# Mutating a minibinder against the ribonuclease P protein component

A tyrosine projecting from a target helix marked the binding site, beside a hydrophobic patch of β-sheet ringed by lysines and arginines. The target was the ribonuclease P protein component from Syntrophomonadaceae, and the binder was a helical miniprotein of 67 residues.

Target sequence: MLNRMFRISKSKDYQHTYRNGLKIPGKYLIAYISANGMGKNRFGVVASKKVGNAVKRNKAKRRLRAIARESQGKLSQGHDIVMIARQSMVGADYNRIEKDFYTVMKKARLC

Starting binder: EEEEEEEDEIMFALGYLSFLIENNKLSARVRSIARGGRSKIEESNSYEVAMYYFDLALEAVEEEERQ

Predicted starting complex, target first:
Amino acid sequence: MLNRMFRISKSKDYQHTYRNGLKIPGKYLIAYISANGMGKNRFGVVASKKVGNAVKRNKAKRRLRAIARESQGKLSQGHDIVMIARQSMVGADYNRIEKDFYTVMKKARLC
Amino acid sequence: EEEEEEEDEIMFALGYLSFLIENNKLSARVRSIARGGRSKIEESNSYEVAMYYFDLALEAVEEEERQ
């Protein structure tokens, strides 16, 4: 899905982002965004059980990871971006989720 | 591929619970749930255990925020 170089992989980095990051709720996702001191953006994606069963949660995660992958080159670099899929993603059109993602990123001043 | 993503999600859960444990604005109940969950995740290093306790902690926070 995402290249390992573009994934957040350490619990301390997730903790840092939650503690120090800008929390921006969207219609379909919630983002926490923090500067990371690197030359690239990194992403973390999770779906809670409110999204549904394992099939629905995996679909939501894959869609957010696909959107994150497609965003490379369209966002300012140097941020850790943690995304939590919301229940509203269930049954939602991919293009609307993608639009919401960019609305959230604009609020964070990454595009 | 899937195993790396699951490992990342375990780290996601540990980071979230650690954030809750240190957050003085949350109740002792929520922080206790987070501490217990972190212990269980560290003990098991299991994706399923991590997601269970992440969901449990997230629900506790949301219940507290609804007050």

All structures were predicted, and every binding outcome was computed from them rather than measured. Each mutant was built on and compared with the template, meaning the best design so far. Mutations always refer to the binder, which began with helices 1 and 3 against the target.

## p.Glu4Leu, p.Met11Leu and p.Glu62Arg

In helix 1, Glu4 formed salt bridges with target Arg4 and Arg7, while Met11 lay against target Ser9, Lys10, Ser11 and Tyr14. Glu62 in helix 3 paired with target Lys50. Replacing all three was predicted to weaken binding. The binder shifted, Leu4 only grazed Arg7, Leu11 lost Lys10, and Arg62 sat near the like-charged Lys50. Poorer charge complementarity probably contributed, although no mutation was isolated.

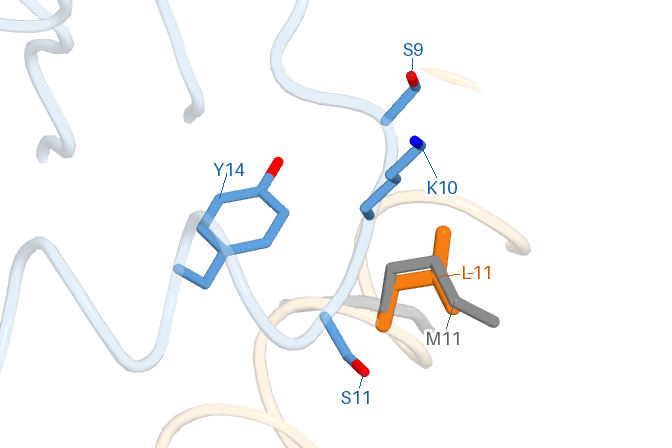
The p.Met11Leu site, with the old side chain gray, the new one orange, and target Ser9, Lys10, Ser11 and Tyr14 blue. Here and below, any dashes link polar atoms that lie close in one sampled model; a bond that most other predictions lack is treated as absent in the text.

## p.Phe12Arg

Phe12 of helix 1 occupied the center of the interface, touching target Tyr14, Tyr18, Val46, Val82 and Ile84. Arginine here was predicted to be strongly deleterious. No reliable bound arrangement emerged, perhaps because a long cation suited neither the hydrophobic patch nor its positive surroundings.

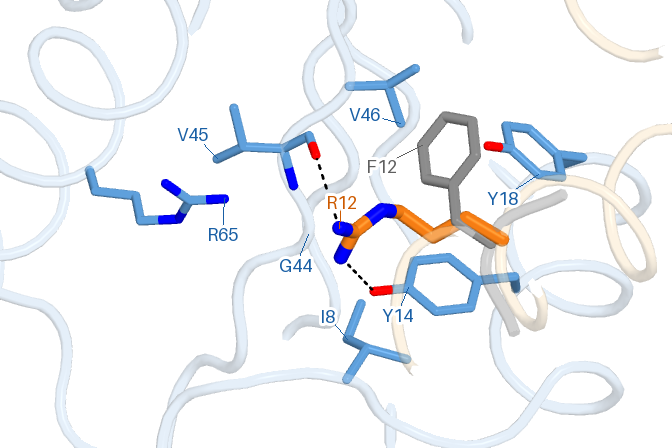
The p.Phe12Arg site among target Tyr14, Tyr18, Val46 and Arg65.

## p.Gly15Phe and p.Ser18Ala

Further along helix 1, Gly15 lightly brushed target Ser11, Tyr14, Gln15 and Tyr18, and binder Ser18 rested on Gln15. The double mutant was computed to be unfavorable. The binder moved, placing Phe15 against target Thr17, Ser34, Asp80 and Val82, and Ala18 against target Tyr18. The new ring probably lacked room in the original orientation.

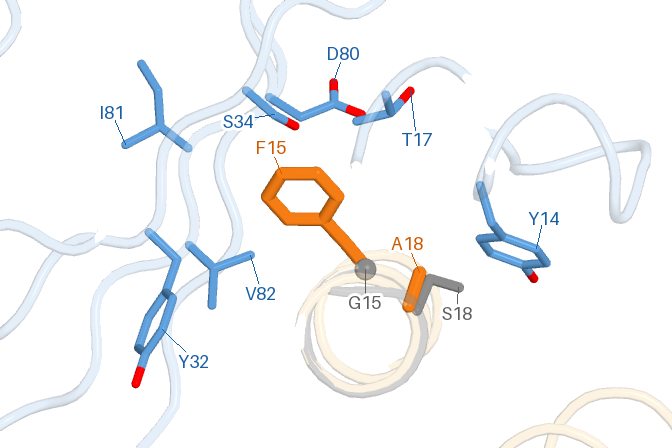
The p.Gly15Phe and p.Ser18Ala sites near target Thr17, Ser34, Asp80 and Val82, with the old binder overlaid on the new pose.

## p.Leu14Ile, p.Phe19Ile and p.Asp55Glu

Leu14 scarcely reached target Ser11, whereas Phe19 leaned on target Tyr18 and Arg19. Asp55 in helix 3 contacted target Ser48 and Lys49, hydrogen bonding to the latter's backbone. Predicted affinity fell sharply, and the binder could not be placed with confidence. Losing the aromatic ring or lengthening the hydrogen-bonding side chain could each have contributed.

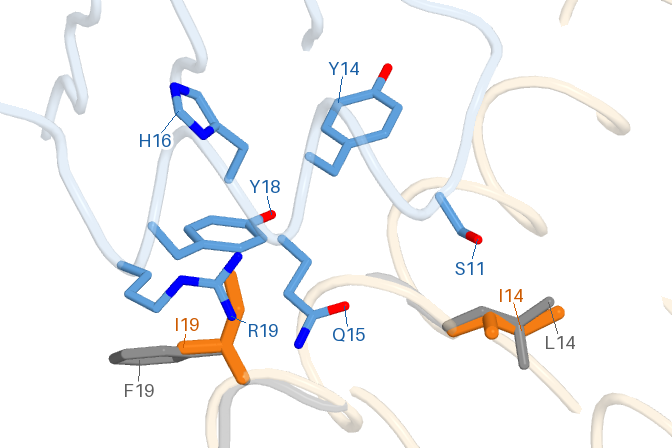
The p.Phe19Ile and p.Leu14Ile sites near target Ser11, Tyr18 and Arg19, with the mutant overlaid on the template's pose.

## p.Asp8Glu and p.Phe12Trp

Asp8 in helix 1 paired with target Arg7 and touched target Ser9, while binder Phe12 covered the central patch. Together the mutations were computed to be highly unfavorable, leaving no dependable model of the complex. Tryptophan may have been too bulky for the center, though the longer acid could not be excluded as a cause.

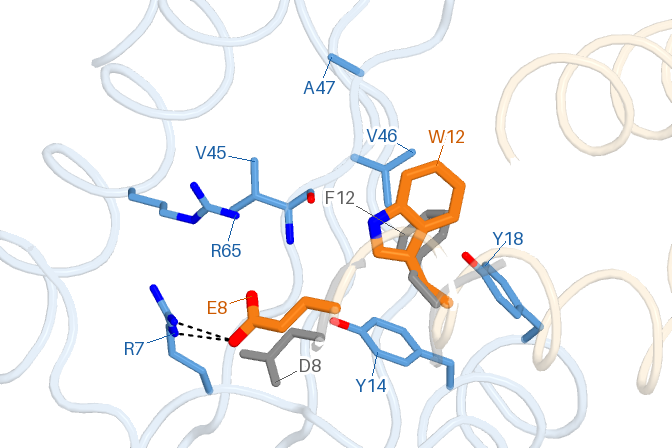
The p.Phe12Trp and p.Asp8Glu sites with target Arg7, Tyr14, Tyr18 and Val46.

## p.Glu1Gln and p.Phe19Tyr

Glu1, in the binder's N-terminal loop, made marginal contact with target Met1, and Phe19 lay against target Tyr18 and Arg19. This pair was predicted to be beneficial, and the mutant became the template. Gln1 now rested on Met1, while Tyr19 kept both of the ring's partners. Closer terminal packing or a more polar ring beside the arginine might have helped.

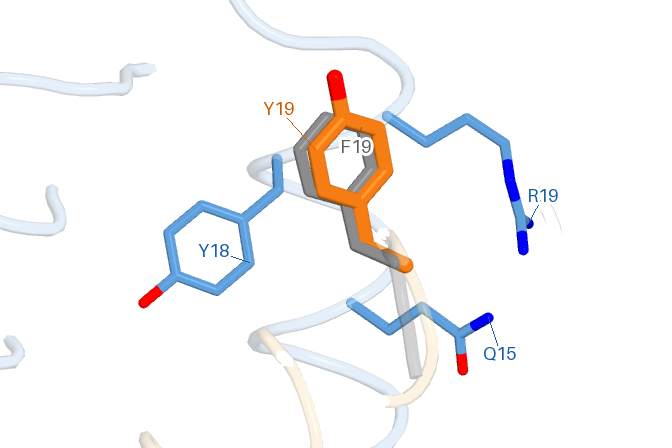
The p.Phe19Tyr site beside target Gln15, Tyr18 and Arg19.

## p.Asp8Trp

Asp8, the partner of target Arg7 and Ser9, was next changed alone. The mutation was predicted to diminish binding. Trp8 spread across target Arg4, Arg7 and Ser9, but Arg7 lost its salt bridges to binder positions 4 and 8 while gaining one to Glu5. The added packing apparently did not repay the disturbed charge pairing.

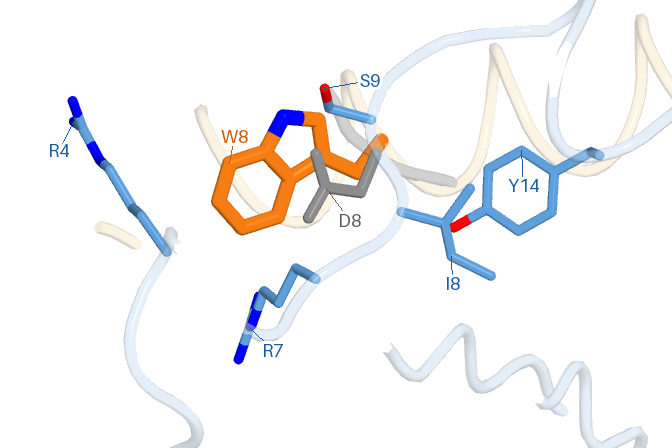
The p.Asp8Trp site with target Arg4, Arg7 and Ser9.

## p.Met11Gln

Met11 lay along target Ser9, Lys10, Ser11 and Tyr14. With glutamine, predicted affinity rose, and the mutation was carried forward. Gln11 kept those neighbors and added a hydrogen bond to the Ser11 backbone, while the backbone of binder Phe12 gained one to target Tyr18. This polar stretch seemed to reward an amide, which could bond in a way that methionine and leucine could not match.

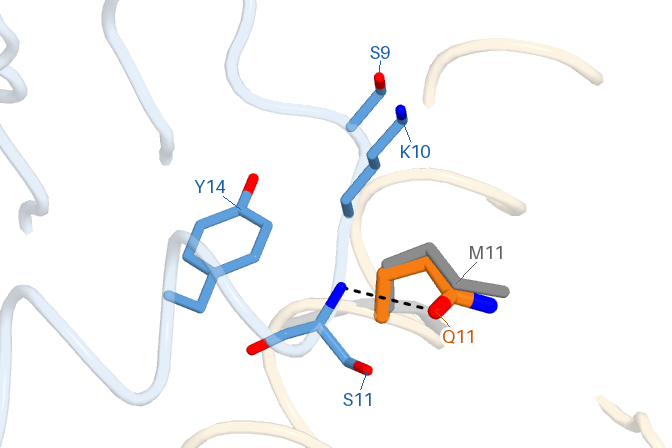
The p.Met11Gln site along target Ser9, Lys10, Ser11 and Tyr14.

## p.Glu4Trp, p.Tyr19Phe and p.Tyr47Gln

In the template, Glu4 paired with target Arg7, Tyr19 touched target Tyr18 and Arg19, and Tyr47 of helix 3 hydrogen bonded to target Lys61. The combination was predicted to weaken binding greatly. In a displaced pose, Trp4 met target Val45 and Arg65, Phe19 kept its neighbors, and Gln47 had no stable partner. Binder Glu5 also lost its salt bridge to Arg65, suggesting a wider disruption of polar contacts.

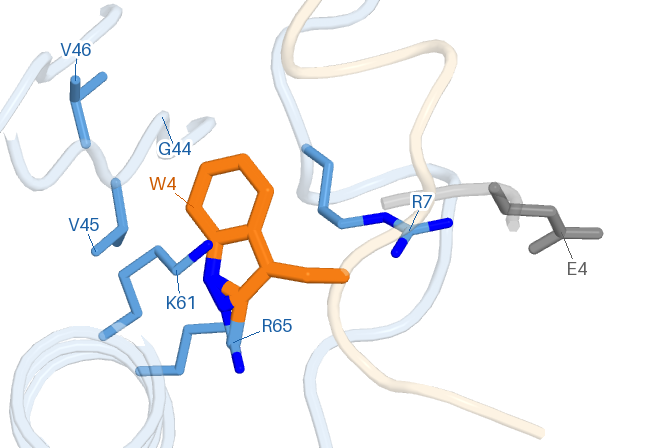
The p.Glu4Trp site near target Arg7, Val45 and Arg65, with the old binder overlaid on the new pose.

## p.Phe12Asn

Phe12 by now touched target Tyr14, Tyr18, Gly44, Val45, Val46, Val82 and Ile84, with its backbone hydrogen bonded to Tyr18. Asparagine was predicted to boost binding substantially and entered the template. Asn12 contacted only Tyr14, Tyr18 and Val46, with a hydrogen bond to Tyr18, and binder Glu4 regained its salt bridge to target Arg4. A compact, neutral amide may have fitted beside the tyrosines better than the larger residues did, although the contacts alone did not explain so large a gain.

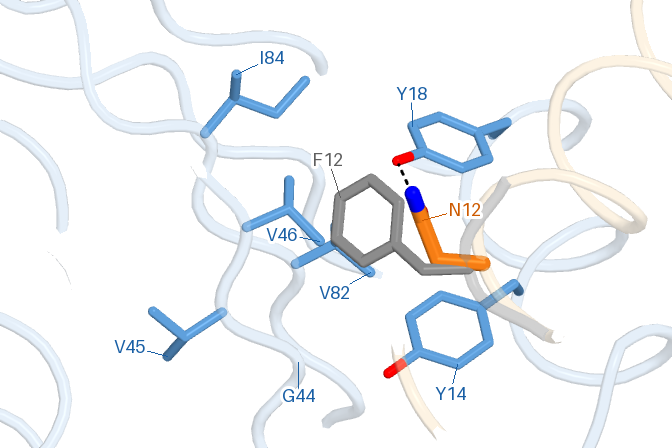
The p.Phe12Asn site among target Tyr14, Tyr18, Val46, Val82 and Ile84.

## p.Glu2Thr, p.Tyr16Phe and p.Asp55Ser

Loop residue Glu2 skimmed target Asn58, Tyr16 of helix 1 rested on target Tyr18, and Asp55 hydrogen bonded to the backbone of target Lys49. The mutant was computed to be favorable, so all three mutations were kept. Thr2 contacted target Met1, Phe16 stayed on Tyr18, and Ser55 preserved the backbone bond while also touching target Ser48. Binder Gln1 gained hydrogen bonds to target Lys61 and Arg65. The benefit may have been spread over several such adjustments.

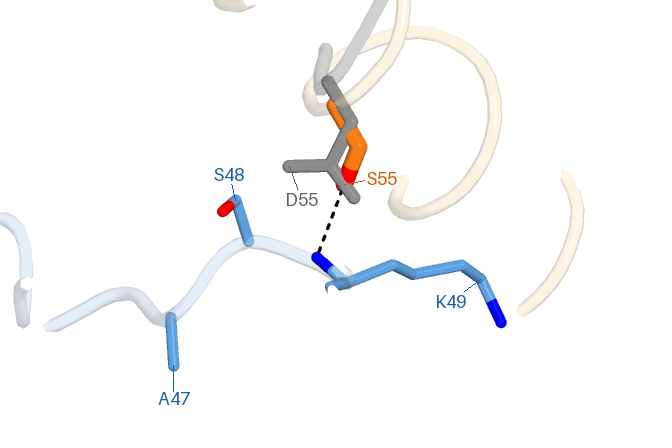
The p.Asp55Ser site beside target Ala47, Ser48 and Lys49.

## p.Phe16Ala, p.Tyr19Phe and p.Leu58Tyr

Binder Phe16 and Tyr19 both touched target Tyr18, with Tyr19 also on target Arg19. Leu58 of helix 3 just reached target Ser48 and Ile84. Predicted affinity fell steeply for this mutant. All three new residues contacted Tyr18, but binder Gln1, Asp8 and Phe54 lost contacts elsewhere. Moving aromatic bulk from helix 1 to helix 3 may have unsettled the fit.

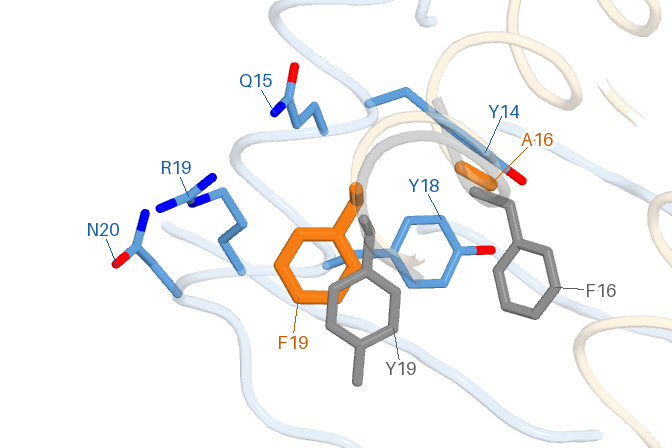
The p.Tyr19Phe and p.Phe16Ala sites with target Tyr14, Tyr18 and Arg19.

## p.Glu65Met

Near the end of helix 3, Glu65 formed a salt bridge with target Lys23. Methionine was predicted to be neutral and was not adopted. Met65 made no persistent target contact, suggesting that this peripheral charge pair had contributed little.

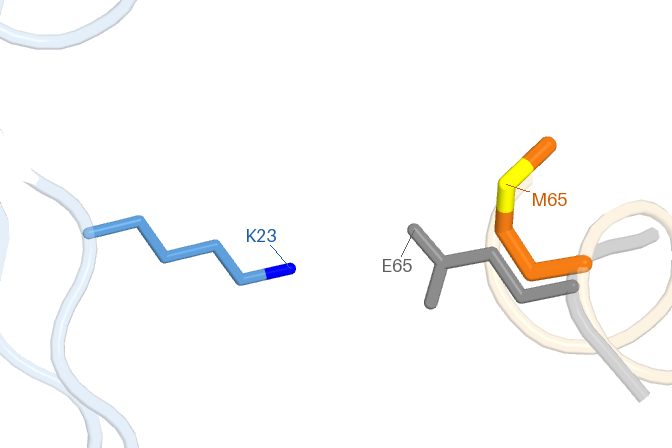
The p.Glu65Met site with target Lys23.

## p.Glu9Trp

Glu9 in helix 1 bridged target Lys61 and Arg65. Its replacement was predicted to be severely deleterious, and the binder's position became uncertain. A bulky, uncharged ring could not reproduce either salt bridge and probably crowded the site as well.

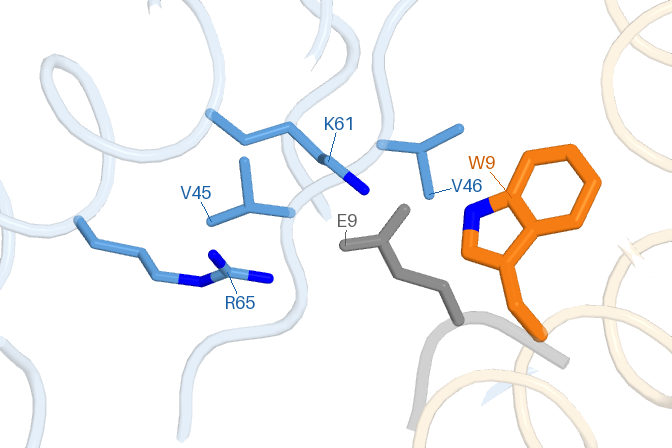
The p.Glu9Trp site near target Val46, Lys61 and Arg65.

## p.Gly15Leu

Gly15 made only glancing contact with target Ser11, Tyr14, Gln15 and Tyr18. Leucine was predicted to diminish binding markedly. Leu15 touched Ser11, but binder Gln1, Glu4 and Glu5 lost contacts with target arginines. Together with the earlier phenylalanine mutant, this suggested that the absence of a side chain let the binder and target helices approach closely.

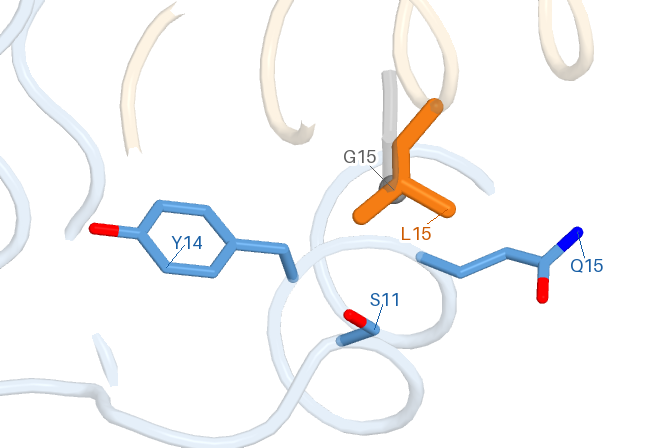
The p.Gly15Leu site with target Ser11, Tyr14 and Gln15.

## p.Glu22Arg

Glu22, late in helix 1, hydrogen bonded to target Gln15 and paired with target Arg19. The charge reversal was predicted to be neutral, leaving the template unchanged. Arg22 merely brushed Gln15, so the original interactions were probably dispensable, as solvent-exposed ones often are.

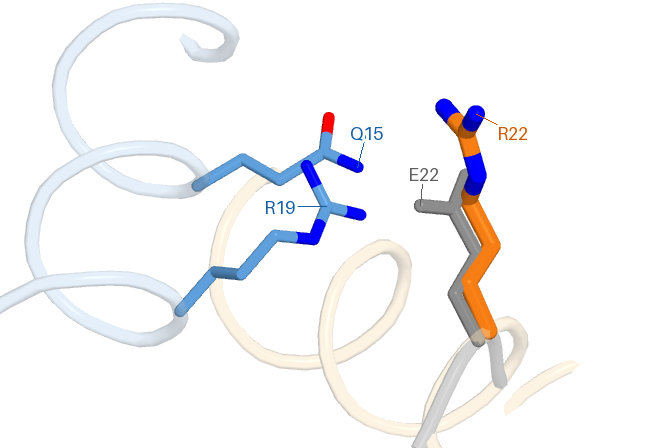
The p.Glu22Arg site beside target Gln15 and Arg19.

## p.Glu5Asp, p.Phe16Asn and p.Glu59Ala

Glu5 touched target Met1 and paired with target Arg65, Phe16 lay on target Tyr18, and Glu59 of helix 3 paired with target Lys50. The mutant was computed to be strongly unfavorable and gave no trustworthy bound structure. Shortening one acid, removing another and losing a ring may have loosened several parts of the interface at once.

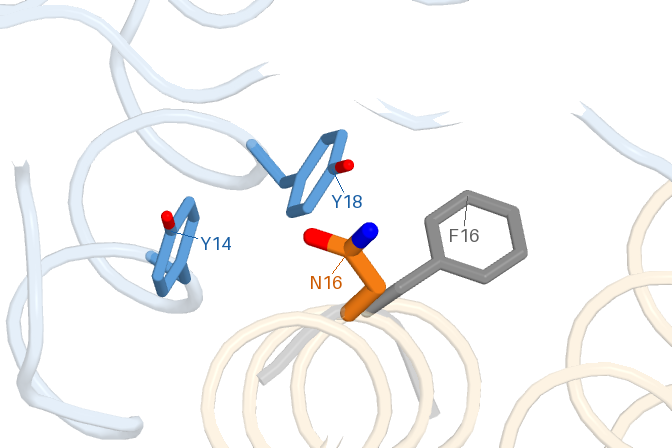
The p.Phe16Asn site near target Tyr14 and Tyr18, with the mutant overlaid on the template's pose.

## The final design and the target's preferences

The best design carried p.Glu1Gln, p.Glu2Thr, p.Met11Gln, p.Phe12Asn, p.Tyr16Phe, p.Phe19Tyr and p.Asp55Ser. Together these were predicted to strengthen binding greatly over the start, and the interface was modelled with confidence.

Final binder: QTEEEEEDEIQNALGFLSYLIENNKLSARVRSIARGGRSKIEESNSYEVAMYYFSLALEAVEEEERQ

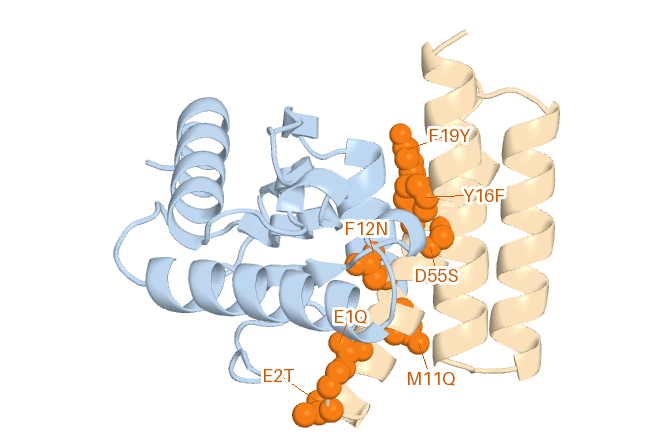
The final complex, with the target pale blue, the binder pale orange, and side chains differing from the start as orange spheres.

The predictions favored neutral amides at the center of binder helix 1: glutamine at position 11 to bond with the backbone of target Ser11, and asparagine at 12 to bond with target Tyr18. Glycine was preferred at 15. Aromatic rings at 16 and 19 against Tyr18, serine at 55 by the backbone of target Lys49, and neutral polar residues at 1 and 2 also appeared suitable, though that evidence came only from combined mutations.

Around this center, the predictions favored acids facing target Arg7, Lys61 and Arg65, most clearly binder Asp8 and Glu9, and probably Glu4 and Glu5. The outlying acids at 22 and 65 were replaceable. The changes to avoid were arginine and probably tryptophan at 12, bulky side chains at 15, and large hydrophobic residues in place of the acids early in helix 1.